Biochemist: The target is the transcriptional regulator MraZ from Succinivibrionaceae: MRSSLLLCGTSEIALDDKGRLAVPARYREILKDECCGECVITRSLFDPCLWLYPKTEWEIAAAALSSLPSLTDELCRSLQRLLLGSAVYVKMDGQSRILLPQELRSAGSISKKAVLIGMQNKFELWSEEILQQQRSRDIQMIADERATLLSHPELKNLKL

The starting nanobody, numbered sequentially along its chain, is: EVQVVESGGGLVQPGGSLRLSCAASGFSFENYLIVVGWYRQAPGNQHERVAIIAYGGATRYPDSVKGRFTISRDNAKNTGYLQMNSLKSEDTAVYYCAAADFLLPNYRYWGQGTQVTVSS

Structural biologist: All the structures and binding effects we discuss are predictions, not measurements.

Biochemist: Suppose Arg60Ile/Ala100Glu/Asn106Gly/Tyr107Leu goes into the binder. What happens to binding?

Structural biologist: It is predicted to weaken sharply. In the starting binder, CDR2's Arg60 rests against target Glu59. In CDR3, Asn106 meets target Gln120, while Ala100 and Tyr107 graze target Ile60 and Glu154. The mutant has no reliable pose, so its contacts offer no explanation.

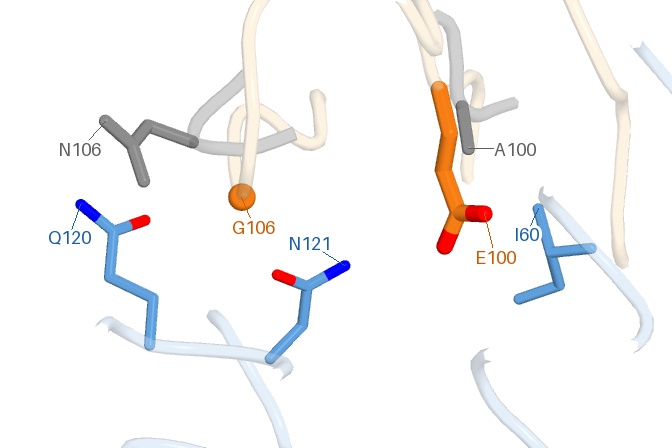
Asn106Gly and Ala100Glu, with old side chains gray, new ones orange, and target Ile60, Gln120 and Asn121 blue. Only one of the repeated predictions is pictured each time, with dashes for its possible hydrogen bonds; the discussion ignores those that don't recur across predictions.

Biochemist: Would Tyr55Phe/Asn106Asp be preferred over the start?

Structural biologist: No, the start is predicted to bind far better and remains our working design. Binder Tyr55 hydrogen-bonds to target Ser67 through backbone, which phenylalanine could preserve, while aspartate would put a charge beside target Gln120. The mutant cannot be placed confidently, and either substitution could be responsible.

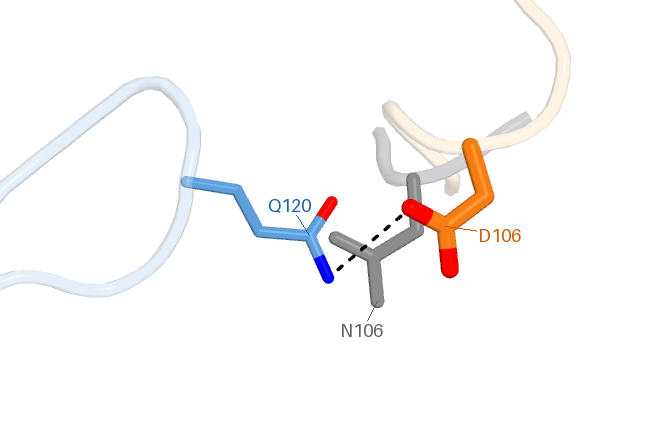
Asn106Asp beside target Gln120.

Biochemist: Would Tyr32Met/Ile52Val/Phe102Val/Pro105Phe tighten or loosen the grip?

Structural biologist: Loosen it greatly, by prediction, leaving the pose uncertain. Binder Tyr32, Ile52 and Pro105 originally touch target Pro69, Glu59 and Asn121, respectively. CDR3's Phe102 nestles among target Leu45, Ala61, Ala64, Leu65 and Leu83. Valine may underfill that hydrophobic patch, though its effect isn't isolated.

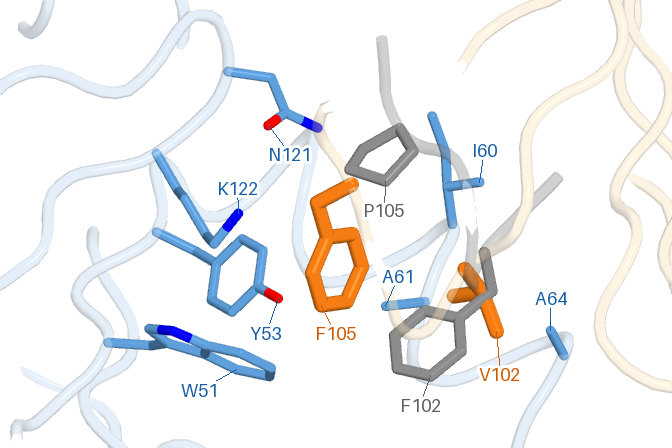
Phe102Val and Pro105Phe, with target residues including Trp51, Ala61, Ala64 and Asn121.

Biochemist: Does Leu33Ile/Val35Leu/Leu103Tyr/Arg108Phe bind more tightly than the working design?

Structural biologist: No, much less tightly in the prediction, with no dependable placement. Binder Leu33 and Leu103 make only marginal contact, but Val35 sits against target Ile60, Ala63 and Ala64, and Arg108 forms a salt bridge with target Glu57. Leucine might crowd that helix, and phenylalanine cannot supply the bridge.

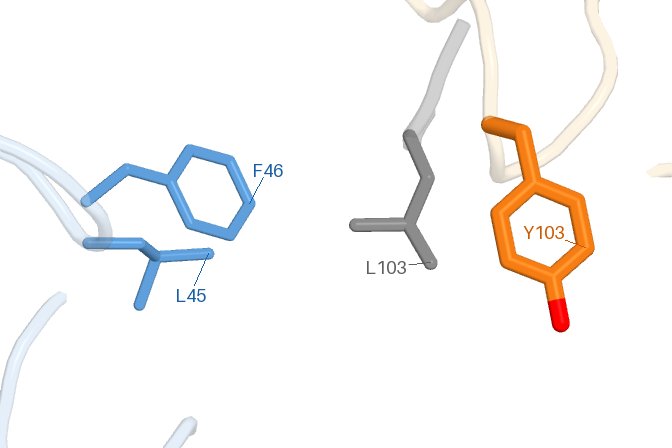
Leu103Tyr near target Leu45 and Phe46, overlaid on the earlier design's pose.

Biochemist: Is binding worse or better with Tyr32Phe/Val35Leu/Tyr55Phe/Arg108Ser?

Structural biologist: Far worse, as computed. Both binder tyrosines lose their hydroxyls, position 35 grows again, and target Glu57 again loses its charged partner. Without a trustworthy pose, I can't separate those effects.

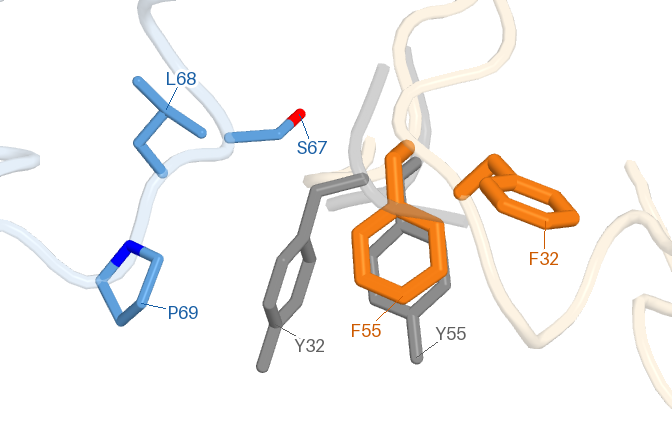
Tyr32Phe and Tyr55Phe near target Ser67, Leu68 and Pro69, overlaid on the earlier design's pose.

Biochemist: Suppose Arg108Asn is the only substitution. What happens?

Structural biologist: Predicted binding falls steeply, and the pose becomes uncertain. This isolates the CDR3 arginine. Asparagine is shorter and neutral, so losing the salt bridge to target Glu57 is the likely cause.

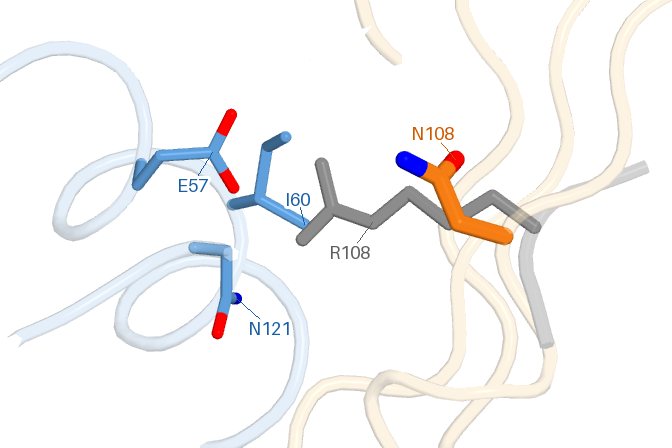
Arg108Asn with target Glu57, Ile60 and Asn121.

Biochemist: Would Tyr32Trp/Leu33Val/Gly56Tyr/Arg108Pro be preferred for engaging MraZ?

Structural biologist: No, the predictions strongly favor the working design and don't settle this mutant's position. The binder gains bulk near target Pro69 and Ser67 and has a shorter side chain at 33. Proline also removes the charge at 108, which alone might suffice.

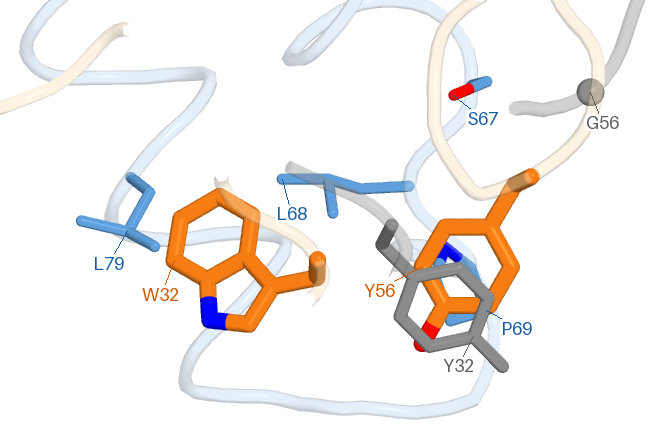
Tyr32Trp and Gly56Tyr with target Ser67, Leu68, Pro69 and Leu79.

Biochemist: Would Tyr107Lys/Arg108Asn tighten or loosen the hold?

Structural biologist: It is expected to loosen it greatly, with no convincing pose. Binder Tyr107 only brushes target Glu154, and a positive charge at 107 apparently cannot stand in for the neighboring arginine.

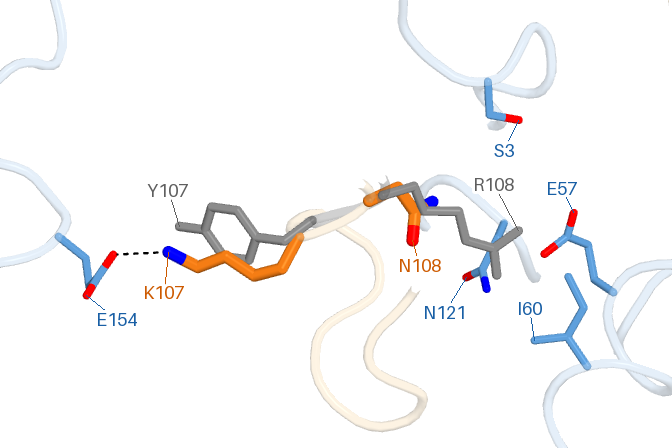
Arg108Asn and Tyr107Lys, with target residues including Glu57 and Glu154.

Biochemist: Does Arg60Ile alone bind more tightly?

Structural biologist: No, less tightly, as modelled. Isoleucine still lies against target Glu59, but binder Gln46 loses contact with target Asp33, and binder Phe102 with target Leu45. Those losses may reflect a small shift in how this nanobody sits.

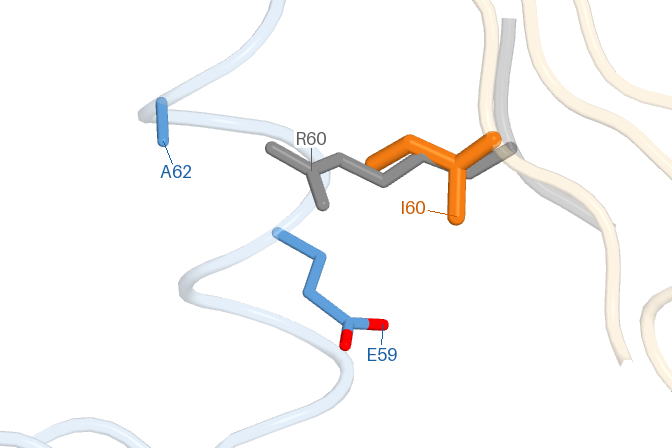
Arg60Ile with target Glu59 and Ala62.

Biochemist: Is binding worse or better with Leu103His/Tyr107Trp?

Structural biologist: Worse, by prediction. These CDR3 positions originally just skim the target, 103 at Leu45 and Phe46, and 107 at Glu154. The mutant's placement is unresolved, and such faint contacts don't explain the loss.

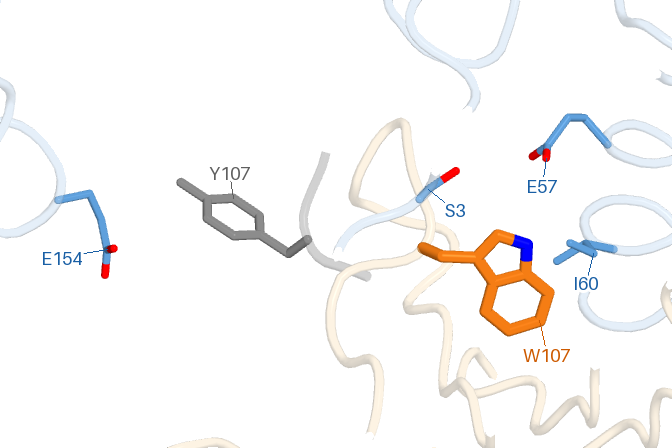
Tyr107Trp with target Ser3, Glu57, Ile60 and Glu154, overlaid on the earlier design's pose.

Biochemist: Suppose the binder carries Tyr32Leu/Tyr55Phe/Gly56Asn/Ala58Glu. What then?

Structural biologist: Binding is predicted to weaken. Binder Asn56 hydrogen-bonds to target Ser66 and Ser67, and binder Glu58 to that same Ser66. However, position 55 loses its backbone bond, and 32 moves from target Pro69 to Leu68. Binder Arg60 and Phe102 also release target Glu59 and Leu45, respectively. Extra hydrogen bonds don't guarantee a net gain.

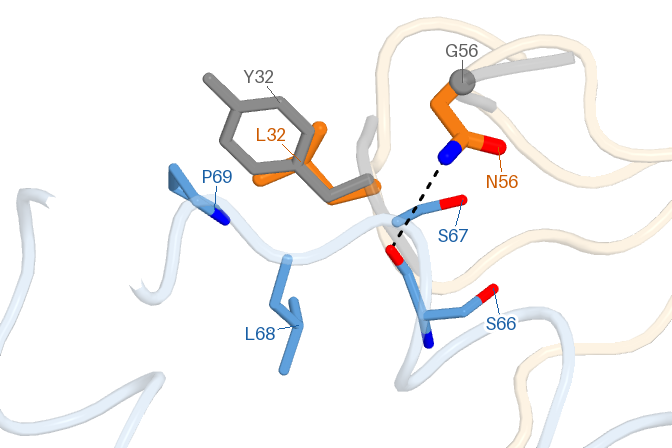
Tyr32Leu and Gly56Asn with target Ser66, Ser67, Leu68 and Pro69.

Biochemist: Would Arg108Trp be preferred over the working design?

Structural biologist: No, its computed binding is far poorer, with no credible pose. A large aromatic fails here as small asparagine does, suggesting that target Glu57 needs a positive partner and that bulk is no replacement.

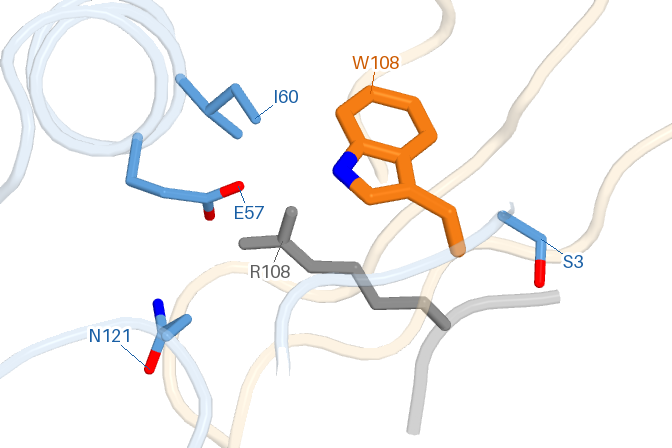
Arg108Trp with target Ser3, Glu57, Ile60 and Asn121.

Biochemist: Would Gly56Asn alone tighten or loosen the grip?

Structural biologist: Tighten it, the prediction says, so this becomes the working design. This CDR2 position keeps its backbone hydrogen bond to target Ser67. Asparagine adds packing and another hydrogen bond there, plus a bond to the backbone of target Ser66. Its amide, both donor and acceptor, seems well suited to this polar helix end.

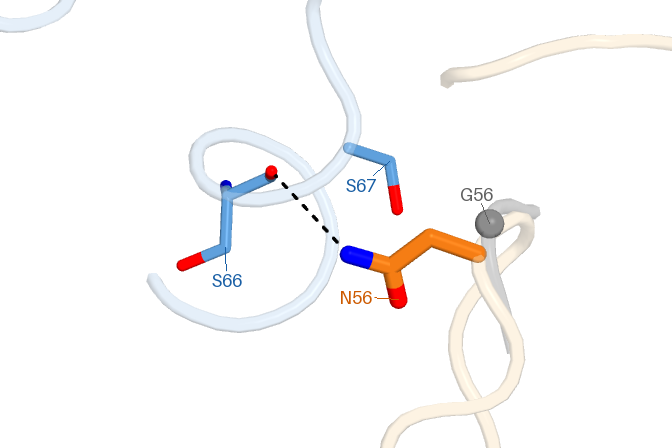
Gly56Asn with target Ser66 and Ser67.

Biochemist: Does adding Pro105Gly make it bind more tightly?

Structural biologist: No, predicted binding is about the same, so the substitution isn't kept. The CDR3 proline leans on target Asn121, whereas glycine hardly reaches it. That contact appears dispensable.

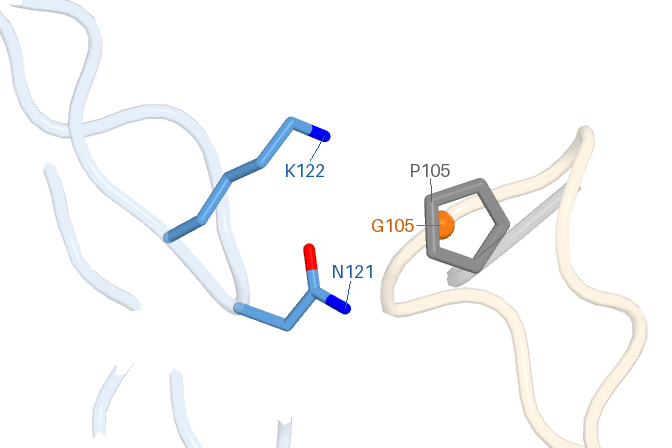
Pro105Gly with target Asn121 and Lys122.

Biochemist: Is binding worse or better with Leu33Tyr/Ile52Leu/Arg60Tyr/Arg108Leu?

Structural biologist: Far worse, as modelled. Binder Leu52 gains packing against target Glu59 and Ile60, binder Tyr60 shifts to target Ala63, and position 33 stays marginal. But binder Leu108 merely grazes target Ser4, and the missing salt bridge plausibly outweighs any added packing.

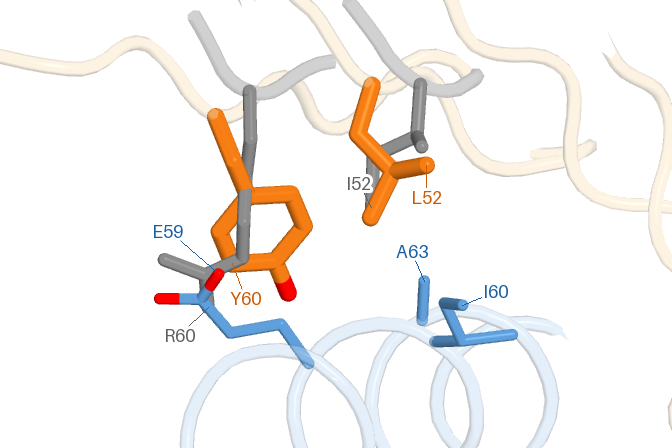
Ile52Leu and Arg60Tyr with target Glu59, Ile60 and Ala63.

Biochemist: Suppose Arg60Ile/Asn106Gly is introduced. What happens to binding?

Structural biologist: Little change is predicted, and the working design stays. Binder Ile60 still contacts target Glu59, while Gly106 largely withdraws from target Gln120. The earlier cost of Arg60Ile isn't apparent, perhaps because of Gly106 or the Asn56 now present.

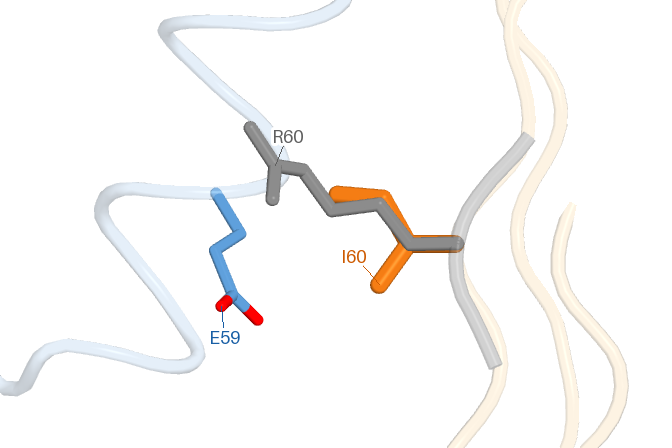
Arg60Ile beside target Glu59.

Biochemist: Would Ala100Asp/Asn106Gly be preferred?

Structural biologist: Yes, it is predicted to bind better, and both substitutions carry forward. Binder Asp100 presses against target Ile60, which alanine scarcely reaches, although it sits near the like charge of target Glu57. Binder Gly106 makes only light contacts. CDR1's Tyr32 and Leu33 gain packing on target Leu68 and Ala64, while binder Phe102 and Pro105 lose theirs on target Ala64 and Asn121. Glycine may let CDR3 resettle, but neither substitution can take sole credit.

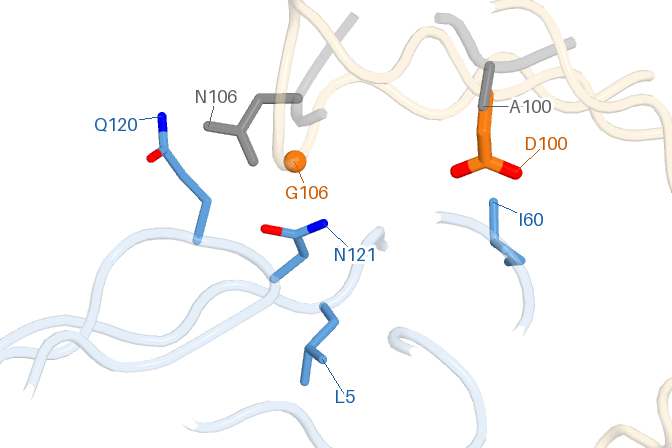
Asn106Gly and Ala100Asp with target Leu5, Ile60, Gln120 and Asn121.

Biochemist: Would Ala54Gly/Tyr55His/Leu104Lys/Pro105Gly tighten or loosen the hold?

Structural biologist: Tighten it, by prediction, making this the working design. Binder Lys104 forms a salt bridge with target Glu154, where leucine has no consistent contact. Binder His55 keeps the backbone bond to target Ser67, Gly54 eases off target Ala63, and position 105 remains peripheral. Binder Phe102 regains target Ala64, and Asp100 is no longer close to target Glu57. Better charge pairing is a plausible explanation, though the substitutions come as a set.

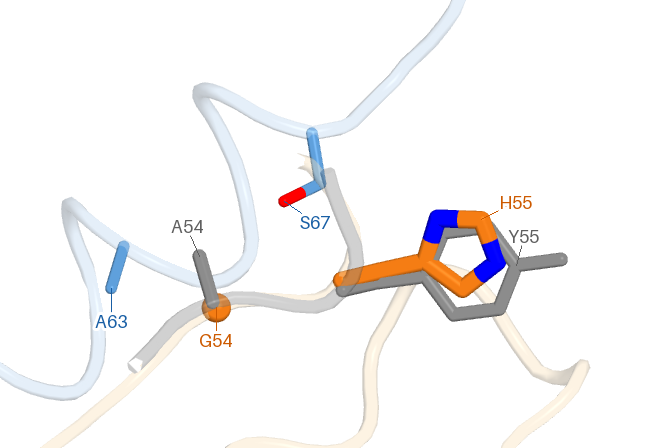
Ala54Gly and Tyr55His with target Ala63 and Ser67.

Biochemist: Which design is best overall?

Structural biologist: The one carrying Ala54Gly/Tyr55His/Gly56Asn/Ala100Asp/Leu104Lys/Pro105Gly/Asn106Gly. It has a confidently modelled interface and far better predicted binding than the start. Its sequence is: EVQVVESGGGLVQPGGSLRLSCAASGFSFENYLIVVGWYRQAPGNQHERVAIIGHNGATRYPDSVKGRFTISRDNAKNTGYLQMNSLKSEDTAVYYCAADDFLKGGYRYWGQGTQVTVSS

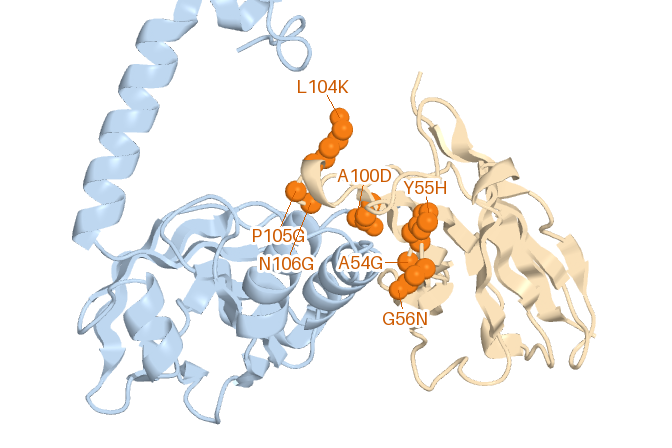
The final complex, with the target pale blue, the binder pale orange and side chains that differ from the start as orange spheres.

Biochemist: So what does this target want from a binder?

Structural biologist: The predictions favor hydrophobic packing flanked by positive charges. Binder Phe102 supplies a large aromatic ring against target Leu45, Trp51, Ala61, Ala64, Leu65 and Leu83, while the binder's aliphatic Leu33, Val35 and Ile52 line the target helix around Ile60 and Ala64. That reading rests on contacts, since none of these positions changes alone.

Binder Arg108, framework Arg49 and Lys104 pair with target Glu57, Glu59 and Glu154, respectively. The clearest evidence supports arginine at 108, and asparagine at 56 for hydrogen bonding to target Ser66 and Ser67. Glycines at binder positions 54, 105 and 106 are accommodated in combination.

Above all, the predictions argue against replacing Arg108, since every mutant lacking it fares far worse. Shrinking Phe102 or enlarging Val35 also looks risky, though that evidence comes only from combined substitutions.